Designing a minibinder for a carrier domain

A serine at the start of a helix, set between an aspartate and a leucine, is the landmark of this site. The target is a carrier domain-containing protein from Actinomycetes, and the binder is a helical miniprotein of 92 residues.

Target sequence: MTDTEDLTYRDIADTFNRHFPDFAAEVDESTSFDDLDLDSLVLVELSVVLLKQYGVRLAEDDMVDARDFRTLAALVNERRRSRPTRAAG

Starting binder: AARRLSADDAERLLSELRPIYREYSGKNHTIKRIIYIIARLTIRAIFTGADESTVTSAIEDVIRRARDDEEAKRVATFFDDRLDRLLDRRDR

Co-folded model of the target and the binder:
Amino acid sequence: MTDTEDLTYRDIADTFNRHFPDFAAEVDESTSFDDLDLDSLVLVELSVVLLKQYGVRLAEDDMVDARDFRTLAALVNERRRSRPTRAAG
Amino acid sequence: AARRLSADDAERLLSELRPIYREYSGKNHTIKRIIYIIARLTIRAIFTGADESTVTSAIEDVIRRARDDEEAKRVATFFDDRLDRLLDRRDR
């Protein structure tokens, strides 16, 4: 049985707006982190939020390289599918 | 000492560094580098389950190396005031 509900950029943006209300951003599919003036520290902070909410581990390089919410959502989905295995390897 | 830094602790620490980091936007690269290094150490500690003494020692070493910069002293003071609470360093 597989969880096939992939996150969209809107899911990530909703999480971002809830935790960073000062940016109060209208995020669309093409909105980049640069468009919102997100610095590297905010991106690391967001990675901690995503760890708490979705259980994914994203390093700062992952966040910087994603550059936008759509790519970040795809990365989160990929990491959720690739979570460390238990005994089955 | 098997105390670990929690994700909640990390989020609180990073959110408190953010206004300091933004205050130096476009000006002092040294203080921003120090804050960014501390942020990287914090997230890595969460990922690896590092104990607080290892994390604290690494952060203090970074701050000690930065003491020659007057602006870095503000970050050092910030951490001195917060690490005890953040890393469960209450009265023993």

The landmark serine, S40, leads into a target helix bearing nonpolar L41, V42, V44, V48, V49 and L51, with charged E45 and K52 among them. Just beyond lie R57, L58, A59 and E60. The binder meets this surface with its first two helices. All structures and binding effects here are computed, and none has been tested by experiment.

Each mutant is compared with the current lead, initially the starting binder. Mutations always refer to the binder.

1. Q: What happens with A7G and I46Y together? A: Computed binding goes down sharply, and no reliable complex emerges. In the lead, A7 in helix 1 rests against target K52, while I46 in helix 2 just grazes target L51. Glycine may loosen the helix and tyrosine may crowd the interface, but their effects cannot be separated.

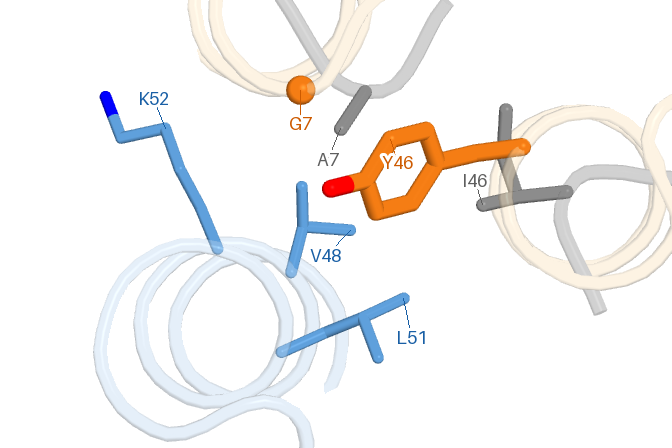
A7G and I46Y near target V48, L51 and K52, with old side chains in gray, new ones in orange and target residues in blue. Here and below, any dashes link polar atoms that lie close in one sampled model; the discussion ignores those that don't recur across predictions.

2. Q: How does the pair L14H and I35Y fare? A: The modelled interaction gets much weaker, leaving the binder's placement uncertain. L14 in helix 1 lies against target V44 and E45 in the lead, and I35 in helix 2 meets target L41. Larger, more polar rings may fit poorly on this mostly greasy surface.

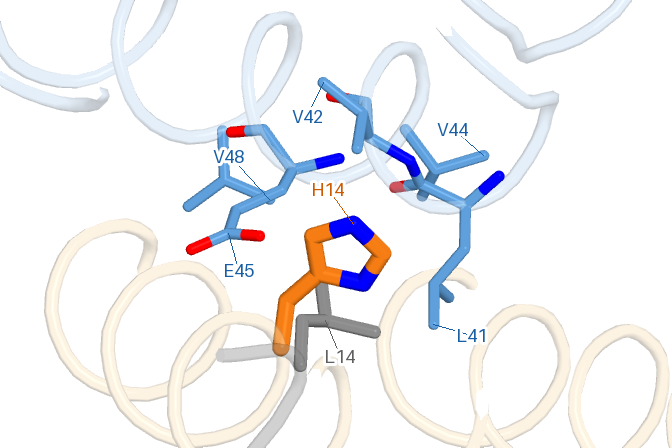
L14H, laid onto the lead's pose, near target L41, V42, V44, E45 and V48.

3. Q: What do R40N and F47V do in helix 2? A: They are predicted to be strongly deleterious, with no dependable pose. The lead's R40 forms a salt bridge with target E60. Its F47 lies against target L51, R57 and L58 and makes a backbone hydrogen bond with R57. Losing the charge, the broad ring or both could account for the drop.

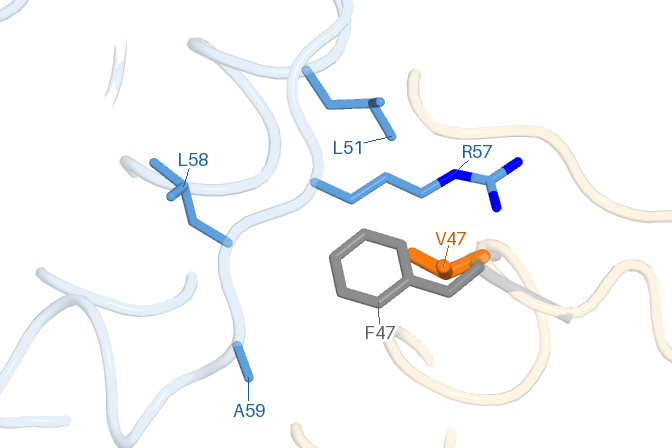
F47V, laid onto the lead's pose, near target L51, R57, L58 and A59.

4. Q: What if two aromatics become glutamine, through Y21Q and F47Q? A: This mutant comes out far behind in the prediction and cannot be placed with confidence. Y21 in helix 1 covers target D39 and L41, at the opposite end of the site from F47. Flexible, polar glutamines probably shield the target's leucines less well than rings do.

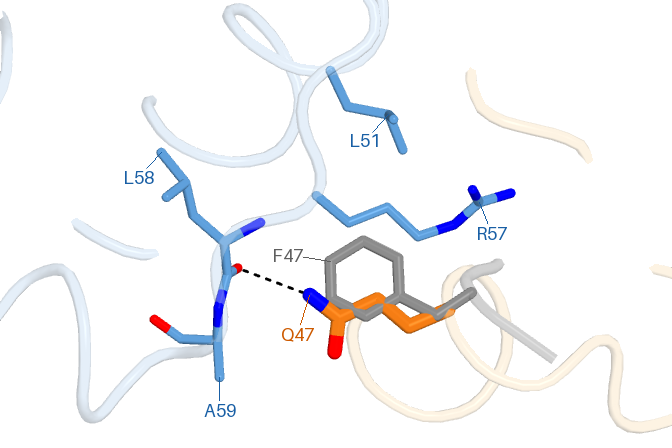
F47Q beside target L51, R57, L58 and A59.

5. Q: What does A7V do by itself? A: It is predicted to be neutral, so the lead stays. Valine keeps alanine's contact with target K52 and also reaches target L51. There seems to be room for a slightly larger side chain, though the added contact brings no clear gain.

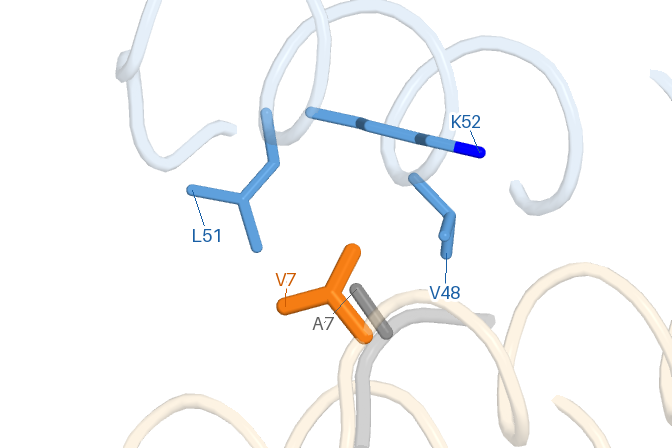
A7V beside target V48, L51 and K52.

6. Q: Where do R18H and F47Y leave the design? A: Computed binding falls steeply, and the model offers no trustworthy arrangement. The lead's R18 in helix 1 lies along target F20 and V42 and pairs with E45. Histidine is shorter and mostly uncharged, while tyrosine brings a hydroxyl to the patch around target L51. Either could be responsible.

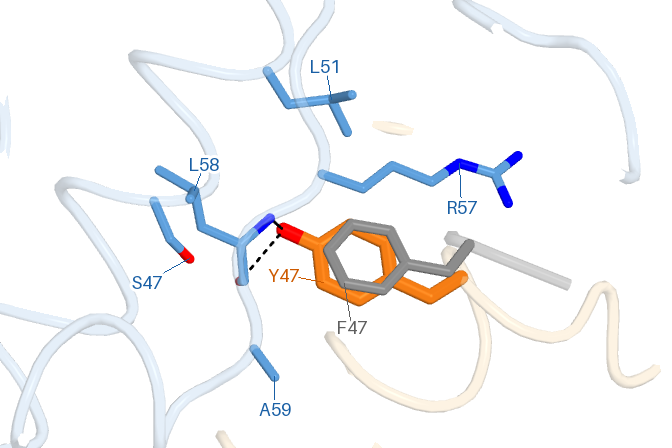
F47Y beside target S47, L51, R57, L58 and A59.

7. Q: And the single mutation L14V? A: The modelled interaction becomes far weaker, with no convincing pose. Valine is still nonpolar, but it is shorter and less favorable in a helix. Leucine's reach toward target V44 and E45, or its support of helix 1, therefore seems to matter.

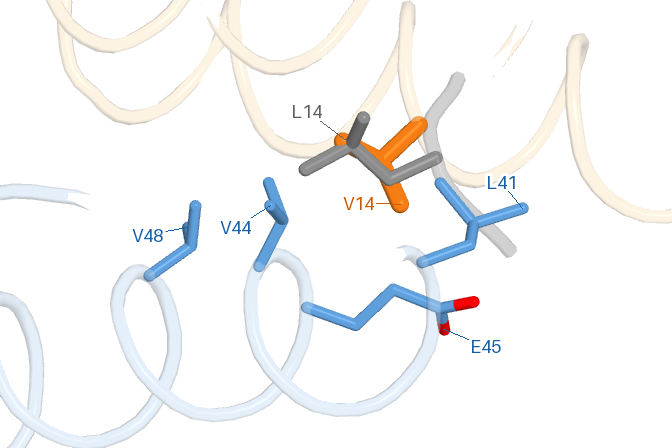
L14V beside target L41, V44, E45 and V48.

8. Q: What follows from E11N with F47I? A: The pair is predicted to be highly deleterious, and the complex is poorly defined. Asparagine cannot keep the salt bridge between E11 in helix 1 and target K52. Isoleucine preserves the nonpolar character of F47 but lacks its flat ring. Neither can be blamed alone.

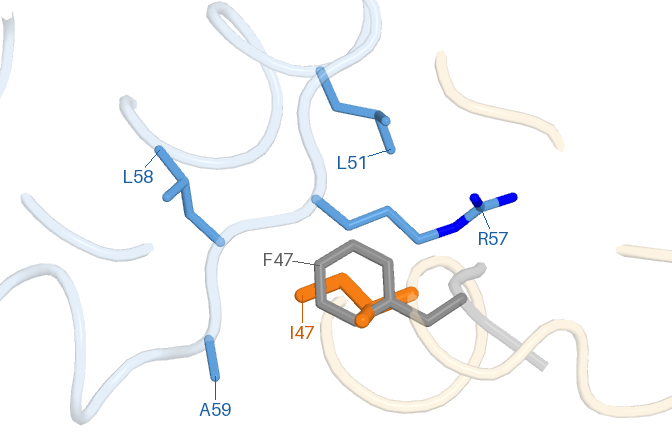
F47I beside target L51, R57, L58 and A59.

9. Q: How does L14G combine with A39I? A: The mutant lands far behind in the prediction, without a reliable pose. Glycine removes the side chain that meets target V44 and E45. A39 in helix 2 only brushes target L41 and V44, and isoleucine adds bulk there. Given the L14V result, losing leucine may be explanation enough.

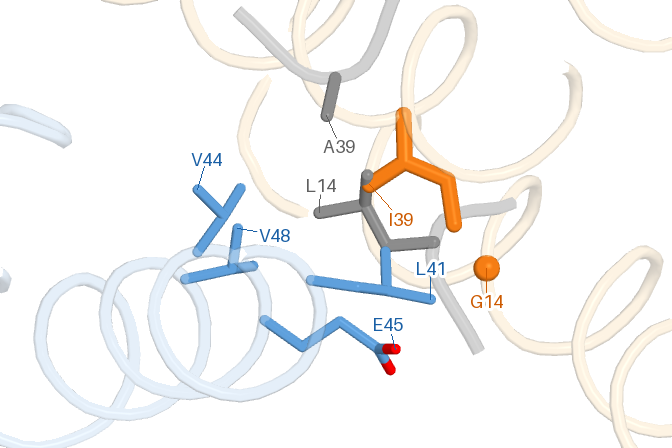
L14G and A39I near target L41, V44, E45 and V48.

10. Q: What comes of E11L and I43M? A: Computed binding goes up, and this mutant becomes the current lead. L11 gives up glutamate's salt bridge with target K52 and settles against V48 and V49. In helix 2, M43 keeps isoleucine's contact with target V44 and extends to V48. Binder I46 now presses on target L51, while L14 loses target V44 and I35 loses target L41. Better burial of the target's valines plausibly explains the gain, which belongs to the pair.

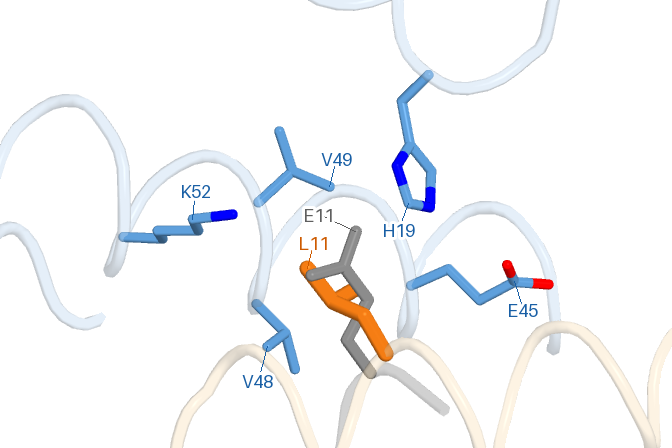
E11L beside target H19, E45, V48, V49 and K52.

11. Q: What is the effect of D8S on this lead? A: The modelled interaction weakens greatly, and the binder has no assured position. D8 in helix 1 forms a salt bridge with target K52, which short, uncharged serine cannot do. With E11 already replaced, that lysine probably depends on D8 for an acidic partner.

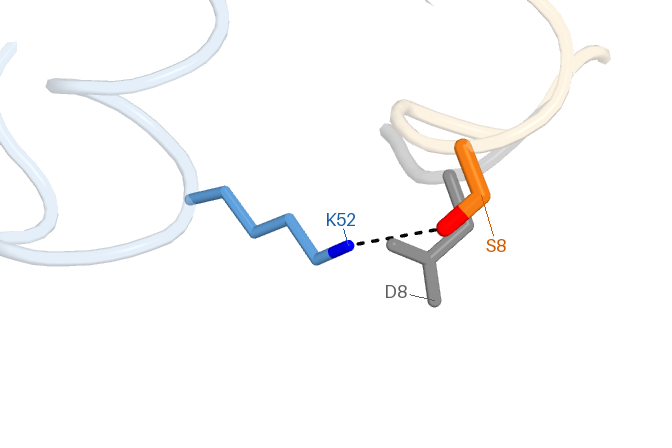
D8S beside target K52.

12. Q: How do Y21Q and F47Q behave alongside L11 and M43? A: They come out behind in the prediction, though less severely than before. Q21 retains target L41 but loses D39. Q47 keeps the backbone hydrogen bond with target R57 and adds a bond to the backbone of L58, but the ring's packing is gone. Binder L17 gains target L41 and Y36 gains target E60, while M43 loses target V48. The new contacts apparently do not repay the lost ones.

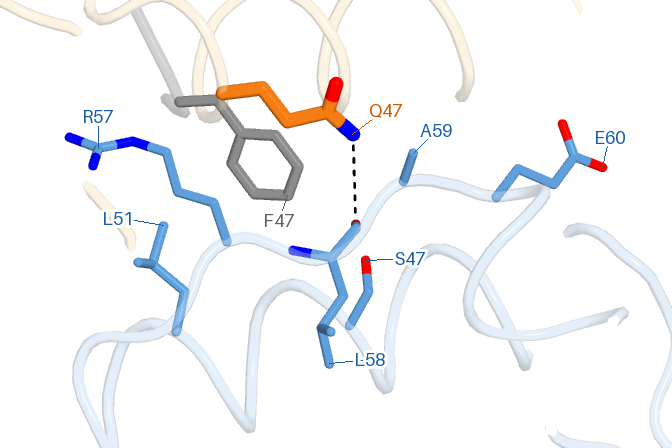
F47Q beside target S47, L51, R57, L58, A59 and E60.

13. Q: What happens when Y36R and A39K add positive charge to helix 2? A: Computed binding drops a long way. Y36 rests on target S40 in the lead, whereas R36 finds no lasting partner. K39 goes well beyond alanine, hydrogen bonding to target S40, lying against L41 and V44 and pairing with E60. Binder I46 gains target V48, but R40 stops packing against target E60. Losing the tyrosine or crowding positive charges may outweigh the additions.

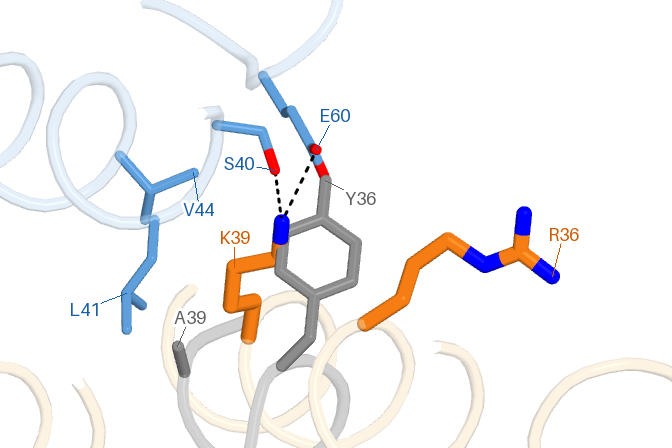
A39K and Y36R near target S40, L41, V44 and E60.

14. Q: What about S15P with Y21Q? A: The combination is predicted to be deleterious. P15 sits against target E45, which serine only skims, and Q21 again keeps target L41 without D39. Binder M43 shifts from target V48 to A59, I46 shifts from target L51 to V48, and A7 leaves target K52. Proline may distort helix 1, although the missing tyrosine could also contribute.

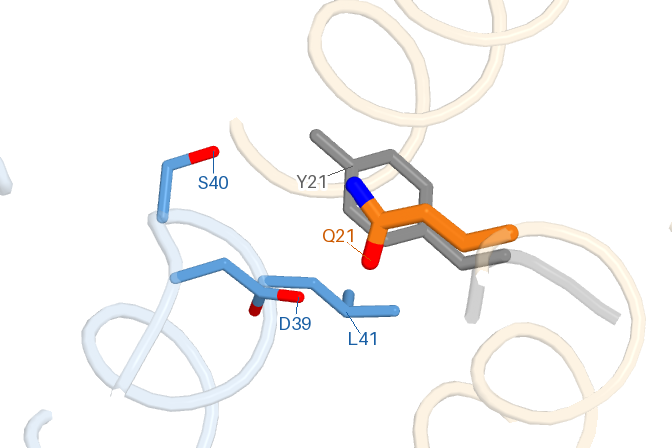
Y21Q beside target D39, S40 and L41.

15. Q: What does E70P do in a binder loop? A: The modelled interaction gets stronger, and P70 joins the current lead. Neither residue makes a steady contact with the target, though binder I35 regains target L41. Proline might stiffen the loop, but the contacts do not establish a cause.

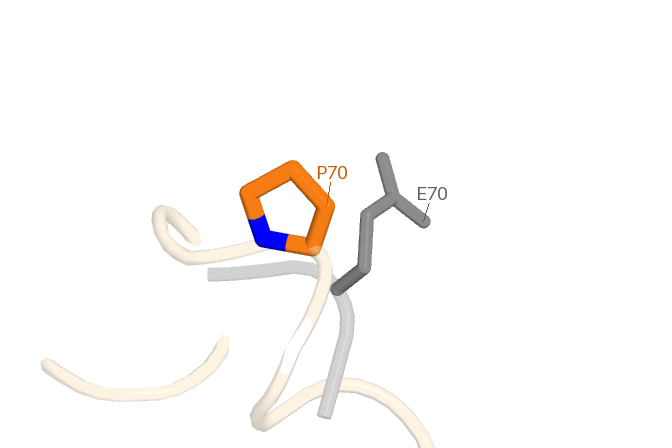
E70P, with no target residue close enough to be drawn.

16. Q: How do A7V and F79I fare together? A: They are predicted to be beneficial, and both are carried forward. V7 touches target K52 as alanine does, and position 79 in helix 4 has no stable target contact before or after. The contacts leave the gain unexplained. A7V was neutral in the starting binder, which hints at F79I without isolating it.

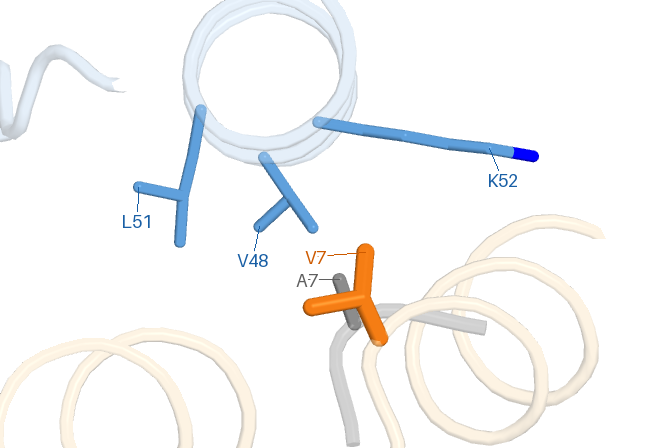
A7V near target V48, L51 and K52.

17. Q: What does D8S do in the lead carrying V7, P70 and I79? A: It comes out far behind in the prediction, so D8 stays. The salt bridge with target K52 dwindles to a glancing touch. Binder Y36 gains a hydrogen bond to target E60, but binder R44 loses its salt bridge there. Both D8S results suggest that the charge at position 8 matters.

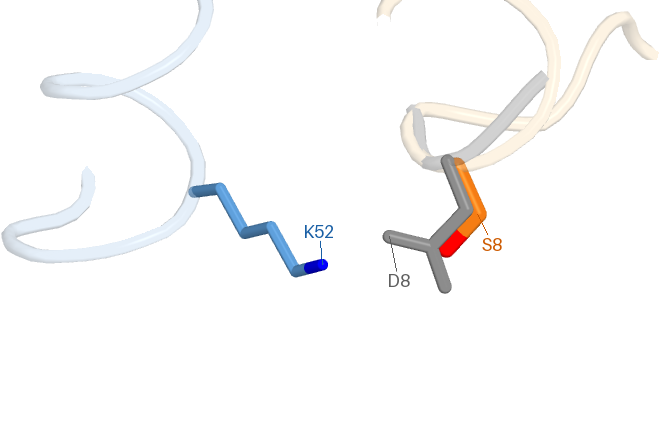
D8S next to target K52.

The best design overall is mutant 16, carrying A7V, E11L, I43M, E70P and F79I. Its predicted binding is far better than that of the starting binder, and its interface is modelled with confidence.

Final binder: AARRLSVDDALRLLSELRPIYREYSGKNHTIKRIIYIIARLTMRAIFTGADESTVTSAIEDVIRRARDDPEAKRVATFIDDRLDRLLDRRDR

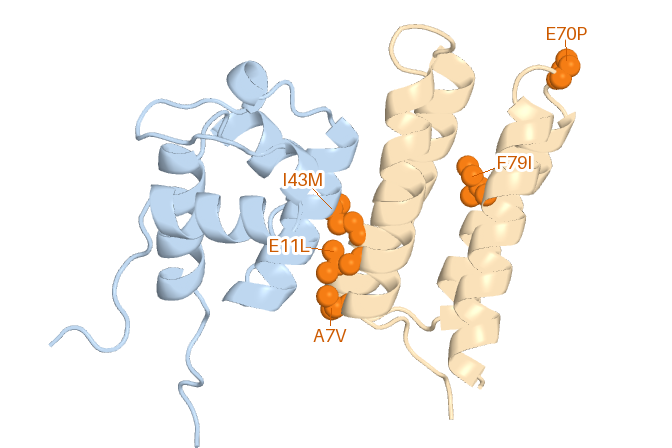
The whole final complex, with the target in pale blue, the binder in pale orange and side chains that differ from the start as orange spheres.

The predictions favor a nonpolar core over the target helix. Binder L11 covers target H19, V48 and V49, L14 meets E45 and V48, and M43 spans V44 and V48. Binder I35 and A39 sit against target L41. Around the core they favor aromatics, with binder Y21 on target D39 and L41, Y36 on S40 and V44, and F47 on L51, R57 and L58. These rings were only ever replaced alongside other mutations, so their individual importance is less certain.

At the rim, the models favor complementary charges: binder D8 for target K52, R18 for E45, and R40 and R44 for E60. Position 7 accepts alanine or valine, and P70 and I79 accompany predicted gains from outside the interface. The clearest things to avoid are shortening L14 and removing the charge of D8. More tentatively, the predictions discourage trading the aromatics for polar or smaller residues, adding positive charges at positions 36 and 39 together, and placing glycine or proline within helix 1.